A binder at this site on the antitoxin SocA-like Panacea domain-containing protein from Bacillota faced a mixed chemical problem. The largely helical surface offered aromatic and aliphatic side chains, which favor burial, alongside aspartates and a lysine, which are costly to strip of water. Substitutions in a 123-residue nanobody were tried against it in rounds, each made on the best design so far, called the parent. All structures and outcomes described here came from model predictions, and none from experiment.

Target sequence: MKAIEVAKWFINELHPEPLKLQKLLYLAQGFSFAFYDRELFEDNIEAWVHGPVVPIVYHEYSSFKYNPISMNYELNDFSKDDQDVLNYVKDNYAKYDSKFLEEMTHNQEPWLMSRDGLDPDEKSDKTISKSAIASYFTSFINQPEEEAWD

Starting nanobody: QVQLQESGGGLVQAGGSLRVSCAASGRTSSILATAWFRQAPGKEREFLAAMLFTGRTDYGDSVRGRFTISRDYAKNSVDLQLDGLRPEDTAVYYCAAARKMRYVDDPGRYEYWGQGTQVTVSS

Backbone model:
Amino acid sequence: MKAIEVAKWFINELHPEPLKLQKLLYLAQGFSFAFYDRELFEDNIEAWVHGPVVPIVYHEYSSFKYNPISMNYELNDFSKDDQDVLNYVKDNYAKYDSKFLEEMTHNQEPWLMSRDGLDPDEKSDKTISKSAIASYFTSFINQPEEEAWD
Amino acid sequence: QVQLQESGGGLVQAGGSLRVSCAASGRTSSILATAWFRQAPGKEREFLAAMLFTGRTDYGDSVRGRFTISRDYAKNSVDLQLDGLRPEDTAVYYCAAARKMRYVDDPGRYEYWGQGTQVTVSS
């Protein structure tokens, strides 16, 4: 699907600030690959200075700056699998602010590898590859600690 | 390798209840879906319920409302509570596990299977 439709779901549920929305989109894409072996949305994610960003969504909502996006939308039907991913991200990550989520993404290989050779504050629009995202999140949920039922 | 062991099957009167349990051992950290299927003589294996890593549950149409899947953290098991049992519920009940959550009602998605536990419902 389009990332803007996923963004509308998070906006309805959480009214996030623009930068937090970007991190929720990134996480949702990653967990869709990890859980369901499928991309959630087709739009590219780029390795910006402050973490992963979906540019088409960022430009739509950037006028809100650091304020909650106070929109409410009628949504298209989401598949049961896609809703499961979106609820998982909401239930486990929405409690964190955008600064915490930024720092988390700065310590993850997809963002780090896409920034290889760049200064820490250097602007970039390099695409974070979908394969890098899928590999990282699949490995993340399979870490040595036991899964949910252990 | 993952090993699955079912328990809790047996003989029960119509209208009665049973609880079947699926204990997993071995390299269980990669399992994202655990499901129950059943197979009666001469029939295809039927999907009953799945417990996903996210906590989401799915049920087959024929058992929705009568069977309940749950995780027992004390026993490290995935259990299926069988209520309102009827003679047509008589079957071998199988536990299965998969490394992905997609197509959880398809037995072909599951790479680990238990030996099965017999449930017999008398009239």

Numbering is sequential along each chain and follows no antibody scheme. Residues belong to the binder unless identified as the target's.

Round 1 tested F53W in CDR2, where the phenylalanine lay against target F35, Y88 and E147. Relative to the parent, predicted affinity was sharply lowered. The variant could not be placed reliably on the target, suggesting that the larger indole did not fit beside the target's aromatic rings.

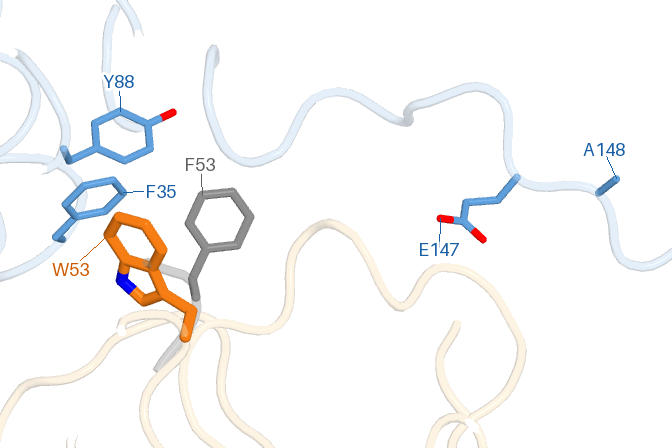
F53W beside target F35, Y88, E147 and A148, with the old side chain gray, the new one orange and target residues blue. Throughout, dashed lines are the polar contacts of just the one model drawn; the text counts only contacts that most of the models share.

Round 2 made R56L in CDR2. The arginine formed salt bridges with target D81 and D84, lay against target K80, and hydrogen-bonded to that residue's backbone and to target Y36. Introducing R56L greatly decreased predicted affinity. No dependable binding geometry emerged, probably because leucine supplied neither the charge nor the hydrogen-bond donors that suited this acidic patch.

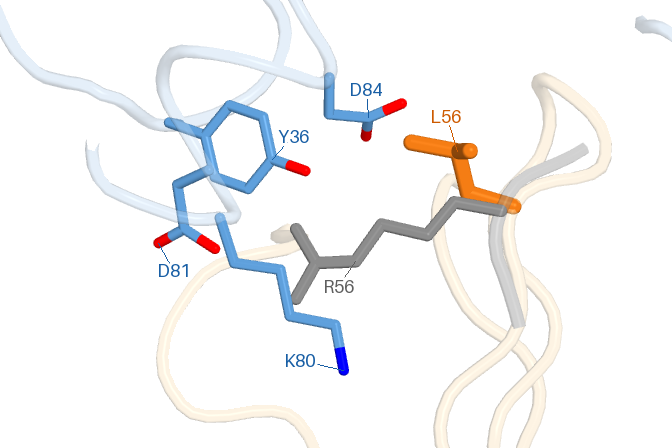
R56L overlaid on the parent's pose, with target Y36, K80, D81 and D84.

Round 3 combined L52R+T54V in CDR2. L52 only grazed target Y36 and D84, while T54 contacted target F35, Y88 and D84, hydrogen-bonding to the last. Under L52R+T54V, computed affinity went up, and the variant became the parent. R52 remained marginal, and V54 kept the same neighbors without the hydrogen bond. Elsewhere, S30 gained contact with target N142, and K100 a salt bridge with target D37. A methyl in place of the hydroxyl may have suited the aromatic surroundings, or the added charge the nearby acids, but neither substitution was tested alone.

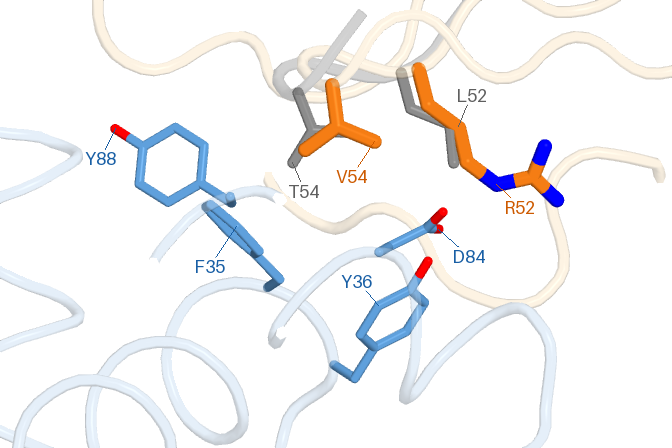
L52R+T54V with target F35, Y36, D84 and Y88.

Round 4 examined L32W in CDR1, where the leucine rested on target F35 and I141. The mutant was expected to bind far less avidly than the parent. Its position on the target was uncertain, plausibly because this hydrophobic contact depended on the shape of leucine.

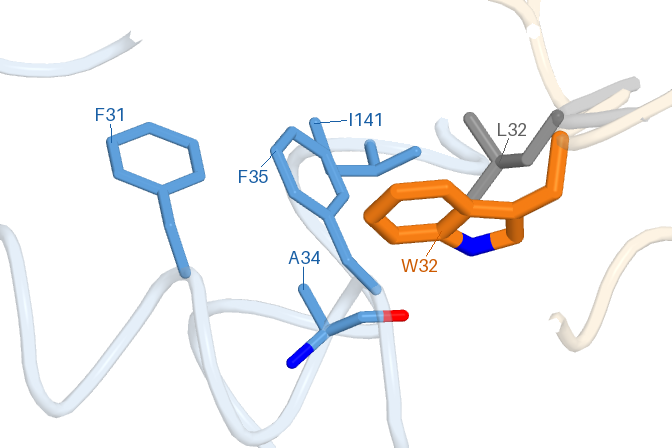
L32W with target F31, A34, F35 and I141.

Round 5 considered S30T+R102E. S30 in CDR1 touched target N142, and R102 in CDR3 touched target Y36. Compared with the parent, modelled affinity was lowered. Both contacts persisted, but E102 brought a carboxylate close to target D37. Repulsion was a likely cause, although a contribution from S30T could not be excluded.

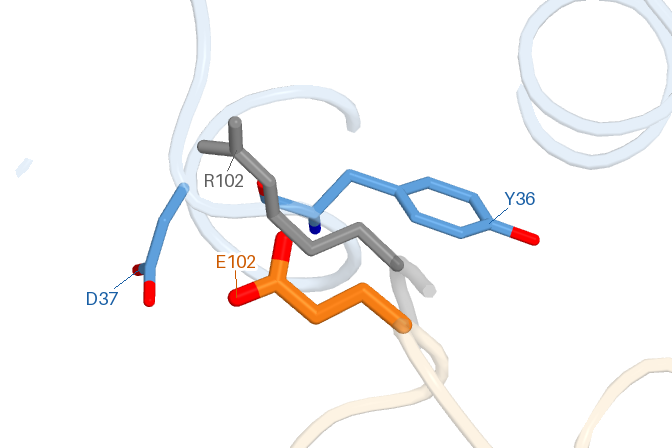
R102E with target Y36 and D37.

Round 6 tested V54S+K100R. V54 sat against target F35, D84 and Y88, while K100 in CDR3 hydrogen-bonded to the backbone of target F33 and A34 and formed a salt bridge with target D37. Introducing the pair strongly decreased predicted affinity, and no credible complex was obtained. Serine may have offered too little nonpolar surface, or the broad guanidinium group may have fitted poorly where the lysine's compact amine had been.

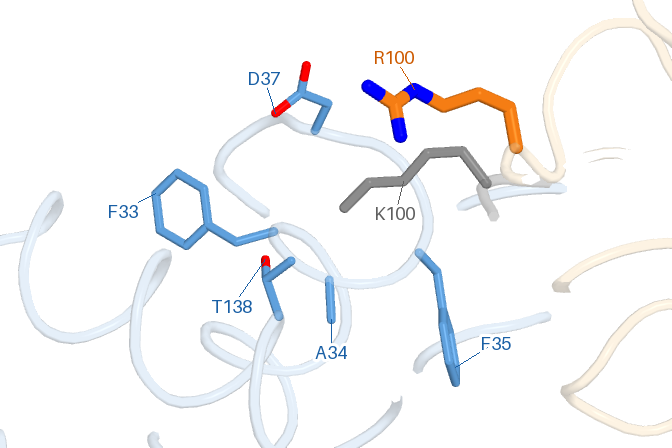
K100R with target F33, A34, F35, D37 and T138.

Round 7 made F53Y, adding a hydroxyl to the ring that contacted target F35 and Y88. Under F53Y, computed affinity went down. The tyrosine kept both partners, so the contacts did not explain the loss. One possibility was the cost of partly burying a hydroxyl without a compensating hydrogen bond.

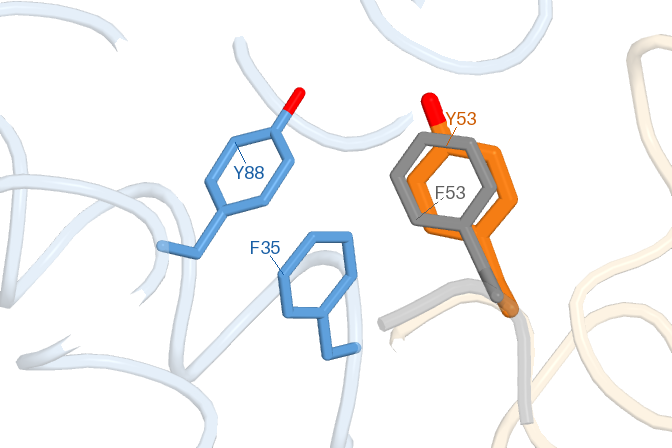
F53Y with target F35 and Y88.

Round 8 combined S30Y+L32Y, replacing the serine next to target N142 and the leucine on target F35 and I141. The mutant was predicted to bind much less avidly than the parent. It adopted no well-defined pose. As with L32W, an aromatic ring may have been the wrong shape for position 32, though S30Y could also have contributed.

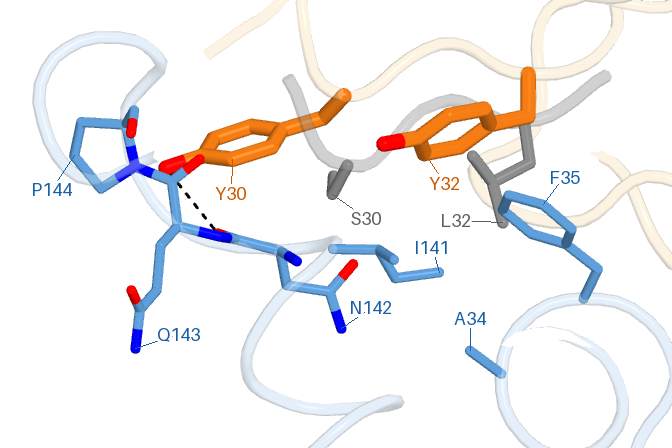
S30Y+L32Y with target A34, F35, I141, N142, Q143 and P144.

Round 9 considered L32I, which exchanged the leucine contacting target F35 and I141 for its isomer. Relative to the parent, predicted affinity was greatly lowered, and the binder could not be confidently positioned. Because size and hydrophobicity were essentially conserved, the branch point probably mattered, through either the fit to the target or the conformation of CDR1.

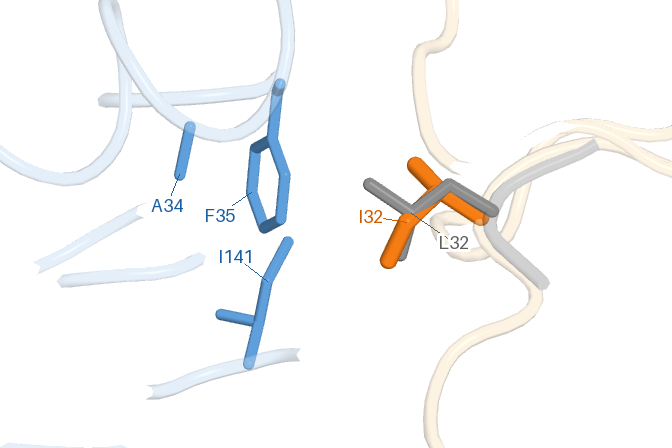
L32I with target A34, F35 and I141.

Round 10 examined L32M+R56G. L32 touched target F35 and I141, while R56 lay along target K80 and paired with target D81 and D84. Introducing both substitutions severely decreased modelled affinity. No reliable arrangement of the complex was found. Glycine could not form the salt bridges and methionine lacked leucine's branched shape, so either or both may have been responsible.

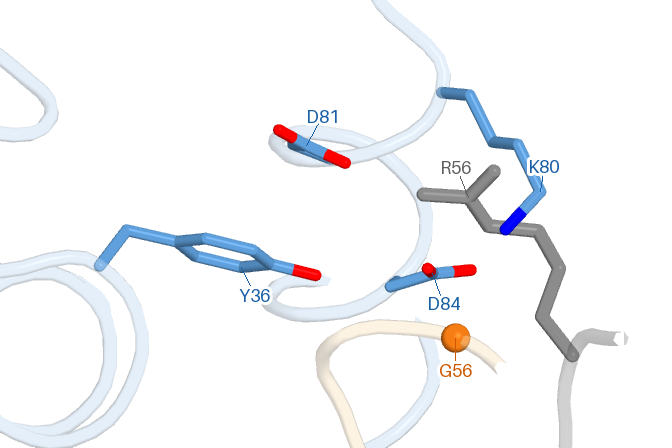
R56G with target Y36, K80, D81 and D84.

Round 11 made Y110L at a CDR3 position with no persistent target contact. Under Y110L, predicted affinity went up, and the substitution was carried forward. The leucine made no steady contact either, but new packing appeared between F53 and target I141, K100 and target F35, and R102 and target D37. The benefit was presumably indirect, perhaps a change in how CDR3 settled against the nanobody and presented its binding residues.

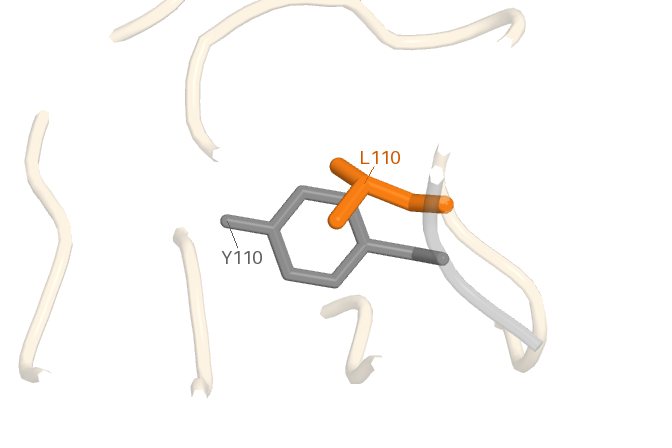
Y110L, with no target residue near enough to be drawn.

Round 12 tested R102Y. In the current parent, the arginine lay against target Y36 and D37 and hydrogen-bonded to the backbone of the former. The mutant was expected to bind less avidly than the parent. Y102 kept both neighbors but lacked the hydrogen bond, K100 lost contact with target F35, and M101 gained one with target D84. The rigid ring may have shifted the adjoining CDR3 residues unfavorably.

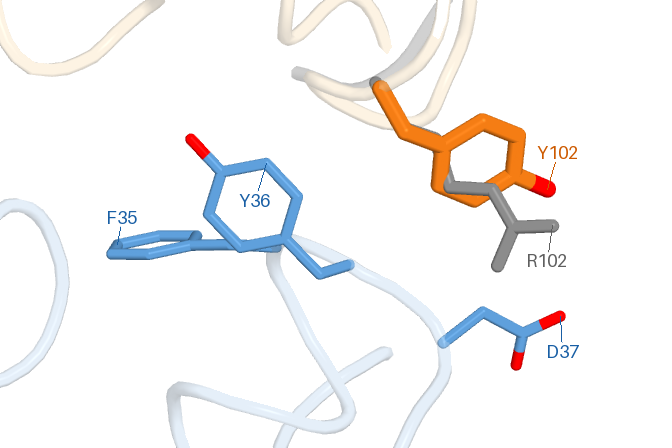
R102Y with target F35, Y36 and D37.

Round 13 considered S29G+R56N. S29 in CDR1 only brushed target I141 through P144, whereas R56 held its salt bridges to target D81 and D84 and its hydrogen bond to target Y36. Against the parent, computed affinity was steeply lowered, and the binding mode was unresolved. Asparagine, short and neutral, probably could not replace the arginine, and glycine may also have loosened CDR1.

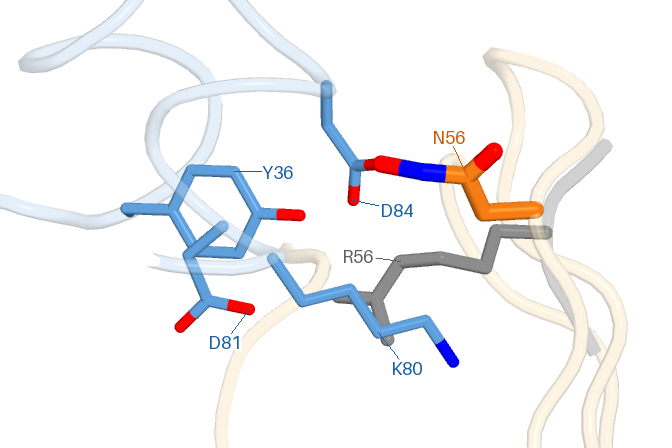
R56N with target Y36, K80, D81 and D84.

Round 14 combined S30I+R102N. S30 contacted target N142, and R102 contacted target Y36 and D37, with a hydrogen bond to the target Y36 backbone. Introducing the pair increased predicted affinity, making this variant the parent. I30 still touched target N142, N102 retained only the packing on target Y36, and S29 now rested on target P144. Isoleucine may have seated CDR1 better, while the small, neutral asparagine avoided both an acidic charge and a bulky ring. Their separate contributions were unknown.

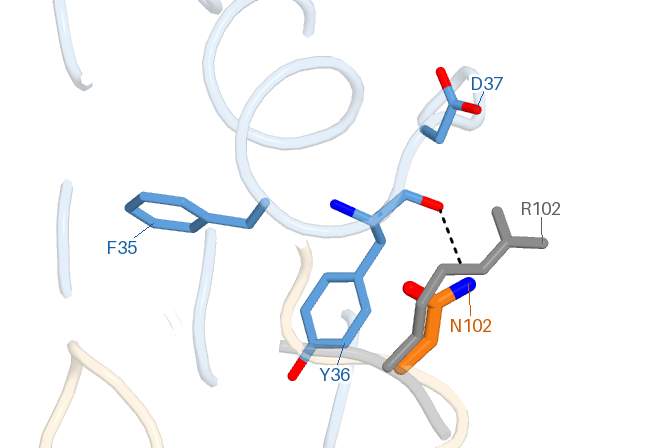
R102N with target F35, Y36 and D37.

Round 15 examined S29H+R56H. S29 hydrogen-bonded to the backbone of target N142 and touched target P144, while R56 engaged target Y36, K80, D81 and D84. The mutant was predicted to bind far less avidly than the parent. H29 kept the hydrogen bond and lay along target N142 through P144. H56 hydrogen-bonded to target D84 but lacked the salt bridges and the bond to target Y36. In addition, F53 lost contact with target Y88 and I141, and V54 with target D84. Losing the long cationic side chain probably unsettled CDR2, although S29H was not assessed separately.

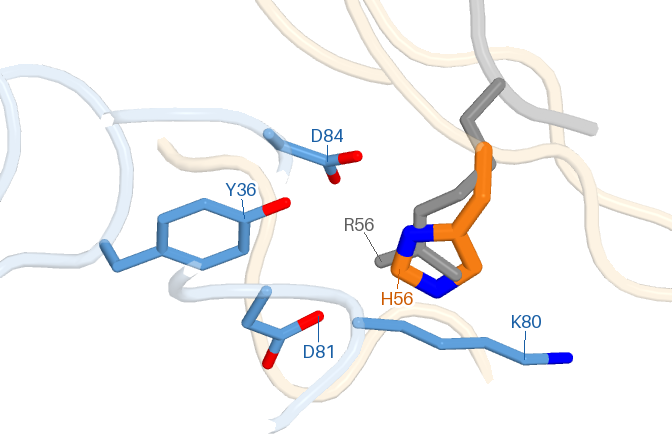
R56H with target Y36, K80, D81 and D84.

The best design overall came from round 14 and carried S30I+L52R+T54V+R102N+Y110L. Its predicted affinity was far above that of the starting nanobody, and its interface was modelled with confidence.

Best design: QVQLQESGGGLVQAGGSLRVSCAASGRTSIILATAWFRQAPGKEREFLAAMRFVGRTDYGDSVRGRFTISRDYAKNSVDLQLDGLRPEDTAVYYCAAARKMNYVDDPGRLEYWGQGTQVTVSS

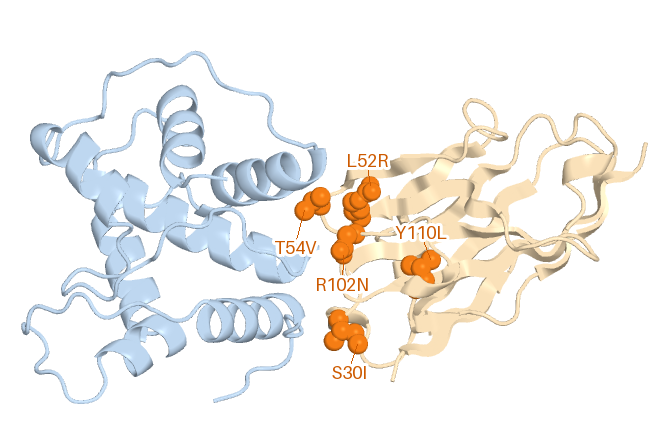
The whole final complex, with the target pale blue, the binder pale orange and side chains that differ from the start as orange spheres.

Taken together, the predictions favored a closely fitted hydrophobic cluster around target F35, extending to target Y88 and I141. It comprised leucine at 32, phenylalanine at 53, valine at 54 and the unvaried M101, whose backbone also hydrogen-bonded to that of target F35. Cationic residues flanked this cluster. Arginine at 56 paired with target D81 and D84, and every variant lacking it fared far worse. Lysine at 100 hydrogen-bonded to target T138 and the backbone of target F33 and A34, although its replacement was tested only in a pair.

At the edges, the predictions favored isoleucine at 30 together with asparagine at 102, and arginine at 52 together with the valine at 54. Away from the target, they preferred leucine to tyrosine at 110. They disfavored reshaping L32, even to its isomer, enlarging or hydroxylating the ring at 53, removing the charge at 56, and placing tyrosine or, less certainly, an acid at 102 beside target D37.